The target is a CinA C-terminal domain-containing protein.

Target sequence: MDFQKRVTFEQALPIIQRLRELSQTIATAESCTGGLLAHCLTNVPGASQVFKVGLVTYSNESKSRLLGIPQEIIEEYGAVSAEVAQRMAEGVSQRGGVTFGLATTGFAGPEGGSVDKPVGTVFLAIAQEGKKTEVWREFFSGDRLDFKEKTVEALLERLQDVISHKRAQKNTKND

Starting binder sequence: SLREELIKELKAQAAILEAMFSARNAVALRAEAAGKPLSNDDPDMPFASEEEYNAYGDLYREIKRLIYRLE

The predicted pose of the binder on its target:
Amino acid sequence: MDFQKRVTFEQALPIIQRLRELSQTIATAESCTGGLLAHCLTNVPGASQVFKVGLVTYSNESKSRLLGIPQEIIEEYGAVSAEVAQRMAEGVSQRGGVTFGLATTGFAGPEGGSVDKPVGTVFLAIAQEGKKTEVWREFFSGDRLDFKEKTVEALLERLQDVISHKRAQKNTKND
Amino acid sequence: SLREELIKELKAQAAILEAMFSARNAVALRAEAAGKPLSNDDPDMPFASEEEYNAYGDLYREIKRLIYRLE
């Protein structure tokens, strides 16, 4: 398949170009996407000026060892949670010494999930130094490959908004 | 405000869809435990077909996008 015709390549290209212009950098901490986020970013020529490190922390132990996430947090909230996604993004940003840390953790299926987090559930996070980490939940009903692709698409869509400052920010209470 | 009211209603709809996805997952877990394929004929299945399930998945994503843009 020609990856330059994929939606994710079309998303990654302007992101990499803009971050190069701003001298900003990214790192990834992936679980359920298995390295696909890093793959999509590195498909862009010149990505090495922006993308510095990608970790695939596919086990709970690796999240603790490589990202510094306390094991009791993973036990309390589960690996697929807003709390762990946030810490994955923040941990990889800090350890990579980069502007943005990006994280994915979810249930790709077909088996697994839990009562309140069915297969297809994913938590995404974008950490930026000096700013509140963006953490959100998505759901994708497709098979494992669809799930991974849609997860990367959703994260890149949000990242584009973050780097372009399109989202309205809460103002002071004087509004 | 009307914006805040719209956001609240969209979040309520997202929560309903999440509950439906959870109900389907419960059916799937029982089928897995029984060594059977997932069936849309299960009385606890909230969707009539795989096509309907995927359509509500797409709807959920659009609701999440809209909430994000409004907040």

All structures and binding effects described here are computed predictions, with no experimental measurement behind them.

The first mutant combines S22I and Y68R. In the parent, here the starting binder, Ser22 on helix 1 hydrogen-bonds to the backbone of target Val115, and Tyr68 on helix 2 rests against target Arg158, Asp161 and Arg167. The binder bearing these mutations is predicted to underperform the parent. Ile22 meets target Asp116 and Pro118 but has no hydroxyl to offer, while Arg68 pairs with target Glu157 at the price of lying near the like-charged Arg158. Binder Asn25 also loses a backbone hydrogen bond, so the cost may be spread over several sites.

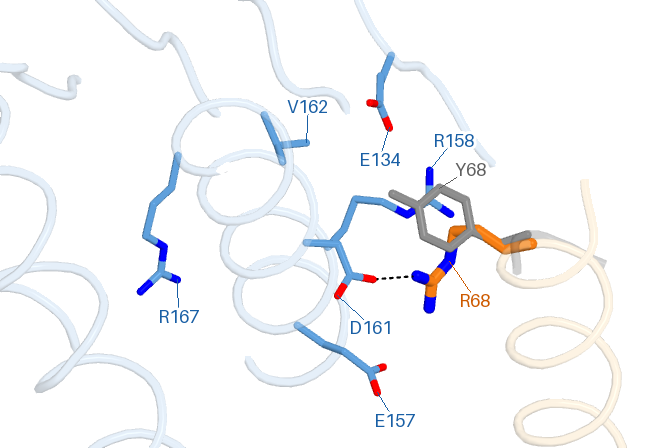
Y68R beside target Glu157, Arg158, Asp161 and Arg167, with the old side chain gray, the new one orange and target residues blue. Dashes in these pictures mark polar contacts in a single prediction; the text counts only contacts that most of the models share.

E18W, F21Y and R61K alter both helices. Binder Glu18 touches target Arg137, Phe21 lies against target Pro118 and Phe139, and Arg61 forms salt bridges with target Glu138 and Glu157. Carrying all three, the binder is greatly impaired in predicted binding. It cannot be placed reliably on the target, leaving no contacts from which to assign a cause.

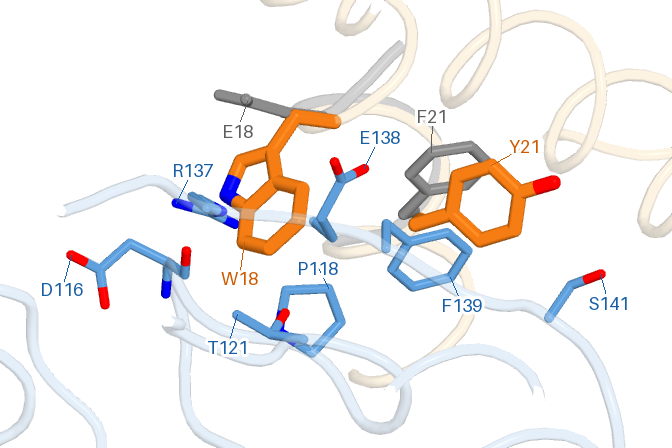
E18W and F21Y laid onto the parent's pose, near target Pro118, Arg137 and Phe139.

R61Q with Y68R replaces the binder's arginine between target Glu138 and Glu157 and its tyrosine against Arg158, Asp161 and Arg167. The predicted affinity of this pair trails that of the parent. The binder shifts: Gln61 hydrogen-bonds to the backbone of target Phe139, Arg68 pairs with Glu138, and binder Lys64 loses its bond to the backbone of target Arg137. The new salt bridge may be poor compensation for the lost aromatic packing.

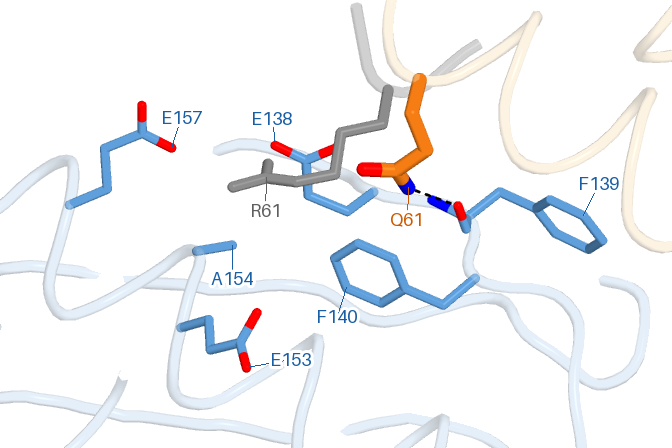
R61Q among target Glu138, Phe139, Phe140 and Glu157.

The next mutant joins E32K to R61N. Binder Glu32, on helix 1, sits against the like-charged target Glu111, and Arg61 holds its two salt bridges. By the model's reckoning, this variant is a weaker binder than the parent. Lys32 only grazes Glu111, while Asn61 reaches the backbone of target Phe139. Binder Asn25 and Lys64 both lose their bonds to the target backbone, which may outweigh any relief from repulsion.

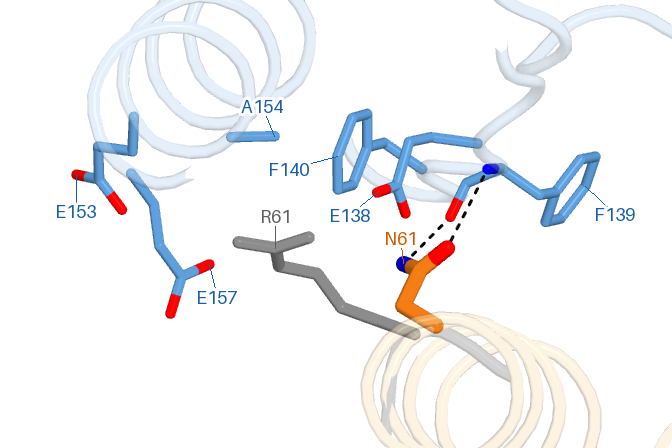
R61N with target Glu138, Phe139, Phe140 and Glu157.

E18L and N25Q both fall on helix 1, where Glu18 contacts target Arg137, and Asn25 touches target Pro118 and hydrogen-bonds to the backbone of Val119. The binder bearing them is predicted to outperform the parent, and it becomes the new parent. Leu18 hardly meets Arg137. Gln25, one methylene longer than asparagine, bonds to the backbones of both Gly112 and Val119 and nestles against Ser114, Val115 and Pro118. This fuller fit to the target loop is the likeliest source of the gain, though the mutation is not tested alone. Elsewhere, binder Asp58 gains a salt bridge with target Lys150, and Arg61 now pairs with target Glu153.

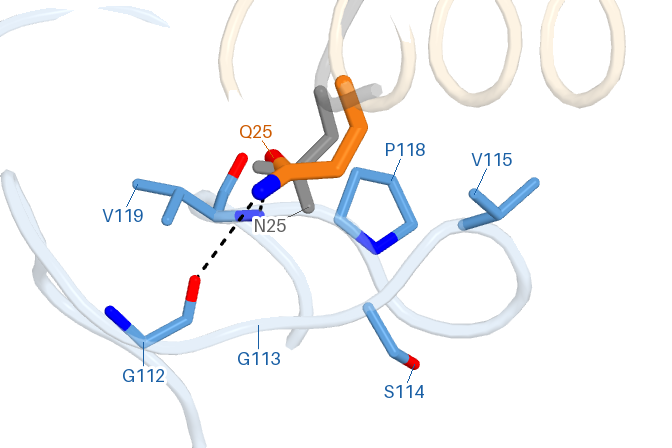
N25Q in the target loop formed by Gly112, Ser114, Val115, Pro118 and Val119.

A26T, Y60W and Y68W enlarge three binder side chains. Ala26 brushes target Val115, Tyr60 leans on target Phe139, and Tyr68 covers target Arg158, Asp161 and Arg167. Carrying these mutations, the binder is severely impaired in modelled binding relative to the parent. All three replacements touch the same target residues as before, so the contacts do not explain a loss this large.

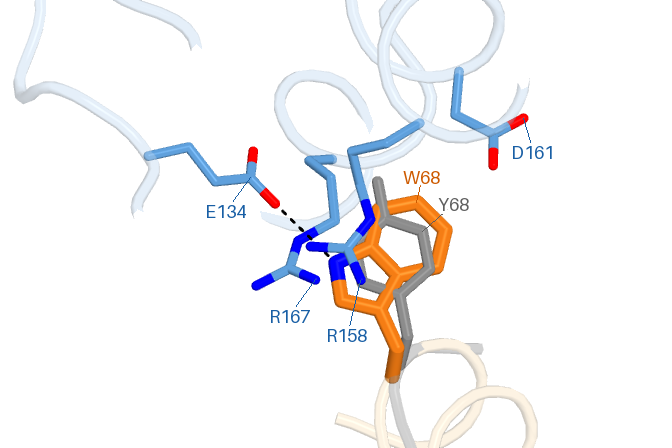
Y68W against target Arg158, Asp161 and Arg167.

A28L changes a helix 1 residue with no lasting target contact, and its companion R61Q removes the arginine that touches target Phe140 and pairs with Glu153. The predicted affinity of this mutant about equals that of the parent, which is retained. Leu28 makes no regular contact either, Gln61 stays against Phe140, and binder Tyr68 gains a hydrogen bond to target Asp161. A positive charge at position 61 thus appears dispensable in this background.

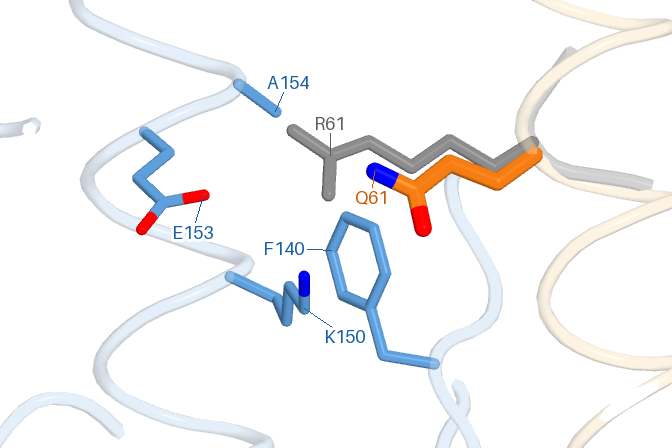
R61Q near target Phe140, Lys150 and Glu153.

L18Q, Y68E and R69E make the binder more acidic. Its Leu18 skims target Arg137, Tyr68 occupies the patch around target Arg158, and Arg69 lightly touches target Arg167 and Lys170. The model rates this variant a weaker binder than the parent. Glu68 forms a salt bridge with Arg158, but Gln18 and Glu69 find no stable partners, and binder Asp58 and Lys64 lose their polar contacts. One ion pair probably cannot replace the broad surface of a ring.

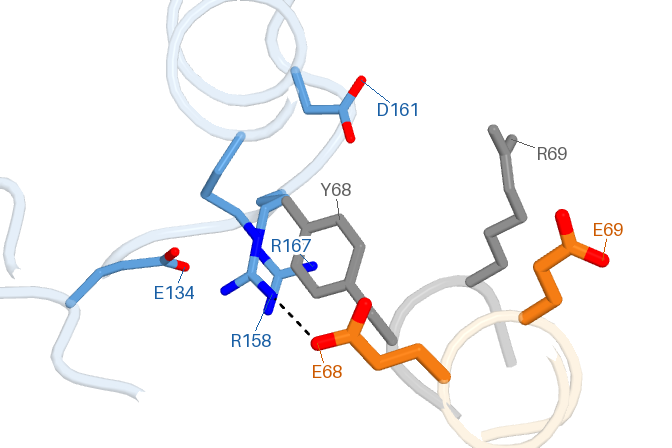
Y68E and R69E near target Arg158, Asp161 and Arg167.

R3K, N54K and Y68R follow. Binder Arg3 lies near the like-charged target Lys170, Asn54 on helix 2 hydrogen-bonds to target Ser141, and Tyr68 spans Arg158, Asp161 and Arg167. This binder is expected to underperform the parent. Lys3 leaves the interface, Lys54 bonds to Ser141 through backbone, and Arg68 pairs with target Glu157 and Asp161 while sitting close to Arg158. With both charges present, this patch seems to suit a neutral ring better than either ion, although position 68 is never changed alone.

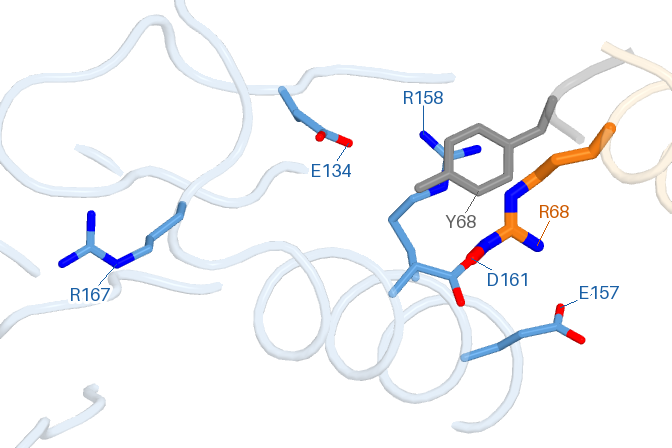
Y68R among target Glu157, Arg158 and Asp161.

Q25W and Y60M replace the binder's glutamine in the target's Gly112 to Val119 loop and its tyrosine on target Phe139. With both mutations, predicted binding is far poorer than the parent's, and no dependable pose emerges. An indole could hardly reproduce the amide's two backbone hydrogen bonds, but the loss of the ring at position 60 may also contribute.

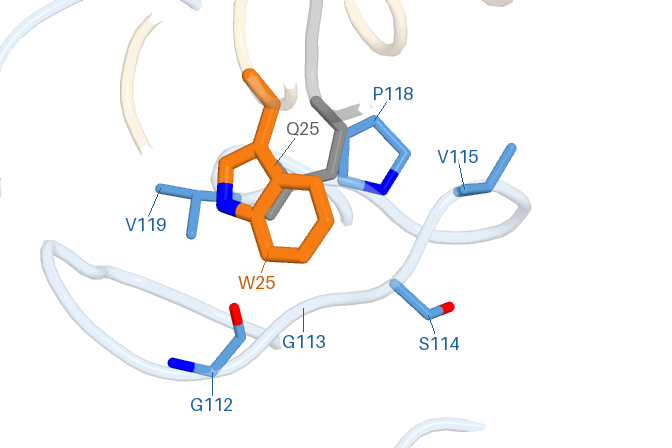
Q25W at the target loop containing Gly112, Val115, Pro118 and Val119.

S22Y is paired with E71L. Binder Ser22 sits against target Val115 and bonds to its backbone, while the terminal Glu71 just reaches target Arg167. The computed affinity falls far below that of the parent. The binding mode is too uncertain to yield contacts, though a plausible inference is that tyrosine is too large for the serine's place beside the loop.

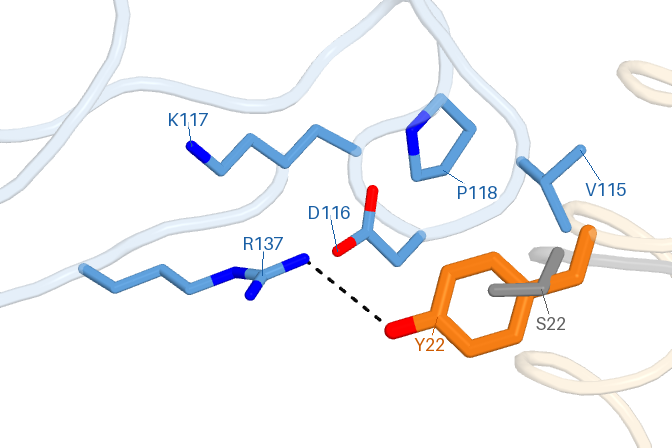
S22Y near target Val115, Asp116 and Pro118.

K64W, R65A and Y68N lie together on helix 2. Lys64 bonds to the backbone of target Arg137, Arg65 pairs with target Glu157, and Tyr68 rests on the Arg158 patch. By the model's reckoning, this variant is a much weaker binder than the parent. None of the new residues keeps a consistent target contact, suggesting that this end of the helix has lost its hold.

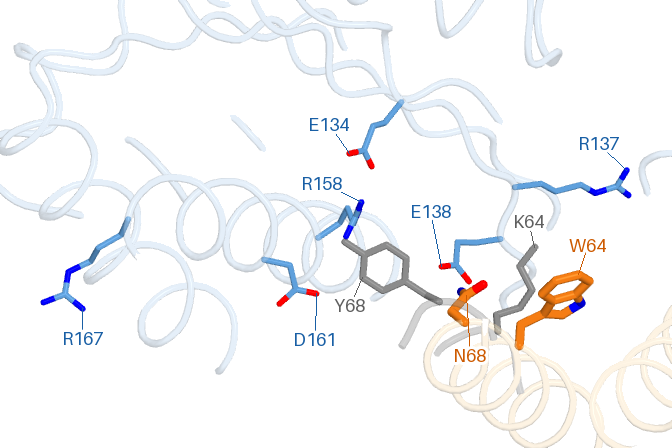
K64W and Y68N near target Arg137, Arg158, Asp161 and Arg167.

F21E and Y53M remove two binder rings that meet target Phe139, one from each helix, with Tyr53 also touching Ser141. The binder bearing them is predicted to underperform the parent by a wide margin. Met53 disengages, and Glu21 remains against Phe139. Placing a carboxylate against a nonpolar ring probably carries a desolvation cost on top of the lost aromatic packing.

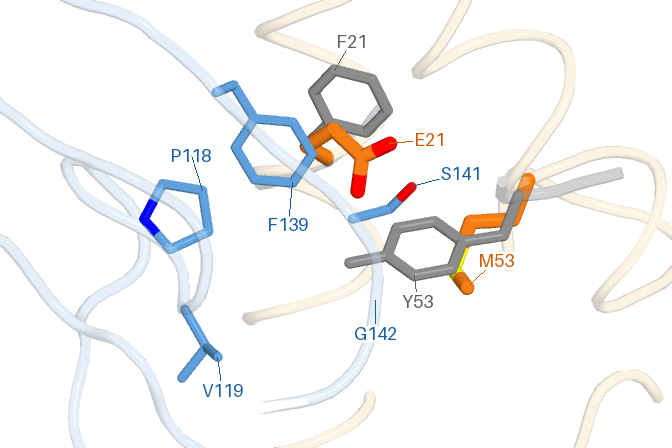
F21E and Y53M around target Pro118, Phe139 and Ser141.

S22T, D58A and R61K alter three polar contacts: binder Ser22 with the backbone of target Val115, Asp58 with target Lys150, and Arg61 with target Glu153. Carrying these mutations, the binder is heavily impaired in predicted binding against the parent. Thr22 touches Val115 without the hydrogen bond, Ala58 cannot pair with Lys150, and Lys61 ends up near that same positive charge. Since glutamine is tolerated at 61, repulsion and the other lost bonds are likelier causes than the absence of arginine.

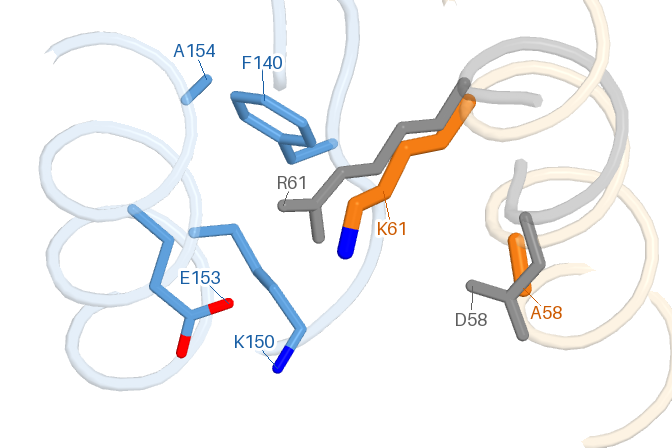
D58A and R61K near target Phe140, Lys150 and Glu153.

Q25R and Y68I replace the binder's amide in the target loop and its ring against target Arg158, Asp161 and Arg167. The predicted affinity of this pair trails the parent's by a large margin. The model finds no convincing placement, perhaps because well-separated anchors on both helices are disturbed at once.

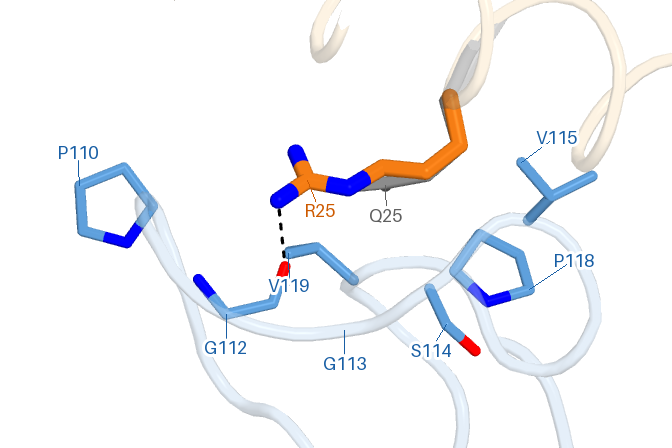
Q25R beside target Gly112, Ser114, Val115 and Val119.

L29M, E32Q and L66E involve peripheral binder residues. Leu29 on helix 1 grazes target Val115, while Glu32 and, on helix 2, Leu66 have no persistent target contact in the parent. The model judges this variant a stronger binder than the parent, and all three mutations are kept. Met29 settles against target Ser114, Gln32 brushes target Glu111, and Glu66 stays out of contact. Binder Arg61 regains target Glu138, while Asp58 loses its salt bridge. Added packing on the loop and a neutral neighbour for Glu111 may both help, but their shares cannot be separated.

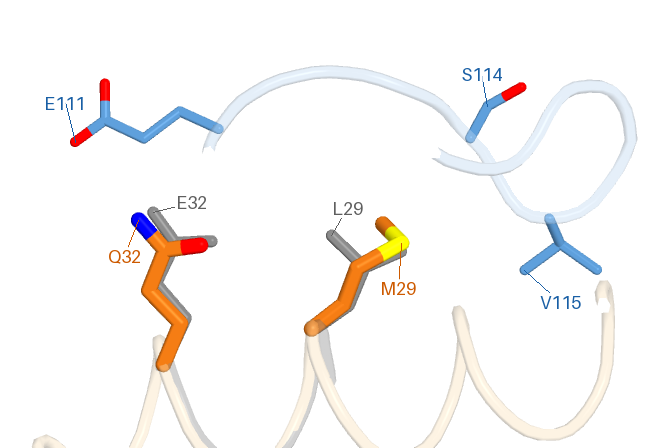
L29M and E32Q near target Glu111, Ser114 and Val115.

The best design overall carries E18L, N25Q, L29M, E32Q and L66E. It is predicted to bind far better than the starting binder, and its interface is modelled with confidence.

Final binder sequence: SLREELIKELKAQAAILLAMFSARQAVAMRAQAAGKPLSNDDPDMPFASEEEYNAYGDLYREIKREIYRLE

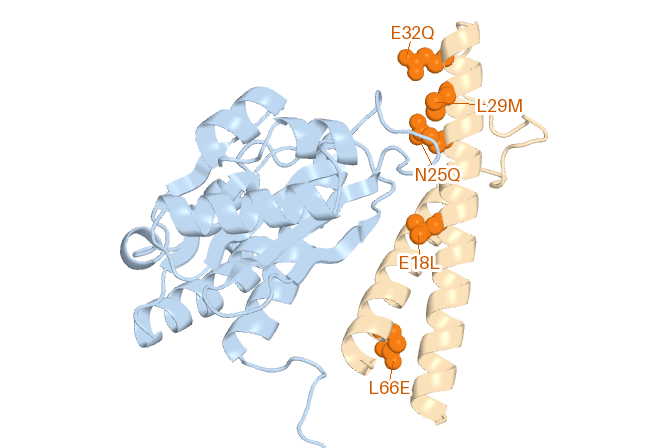
The final complex, with the target pale blue, the binder pale orange and side chains that differ from the start as orange spheres.

The predictions favor a binder that holds three parts of this target. Along the loop from target Gly112 to Val119, they favor a small serine at binder position 22 and a glutamine at 25, both bonding to backbone, with methionine at 29 and a neutral residue at 32 alongside. Around target Phe139, they favor the aromatic set of Phe21, Tyr53 and Tyr60, with Asn54 bonding to target Ser141. Near the target helix bearing Glu157, Arg158 and Asp161, they favor Arg65 for its salt bridge and Tyr68 for packing and a hydrogen bond, while Lys64 holds the backbone of the neighbouring strand at Arg137. Position 61 lies against target Phe140 and appears to accept glutamine as well as arginine.

The predictions disfavor larger side chains at 22, tryptophan or arginine at 25, removal of the rings around Phe139, and trading Tyr68 for a charged residue. Because every mutant combines mutations, these preferences are inferences, but together they suggest that close packing and hydrogen bonds to the target backbone are worth more here than extra salt bridges.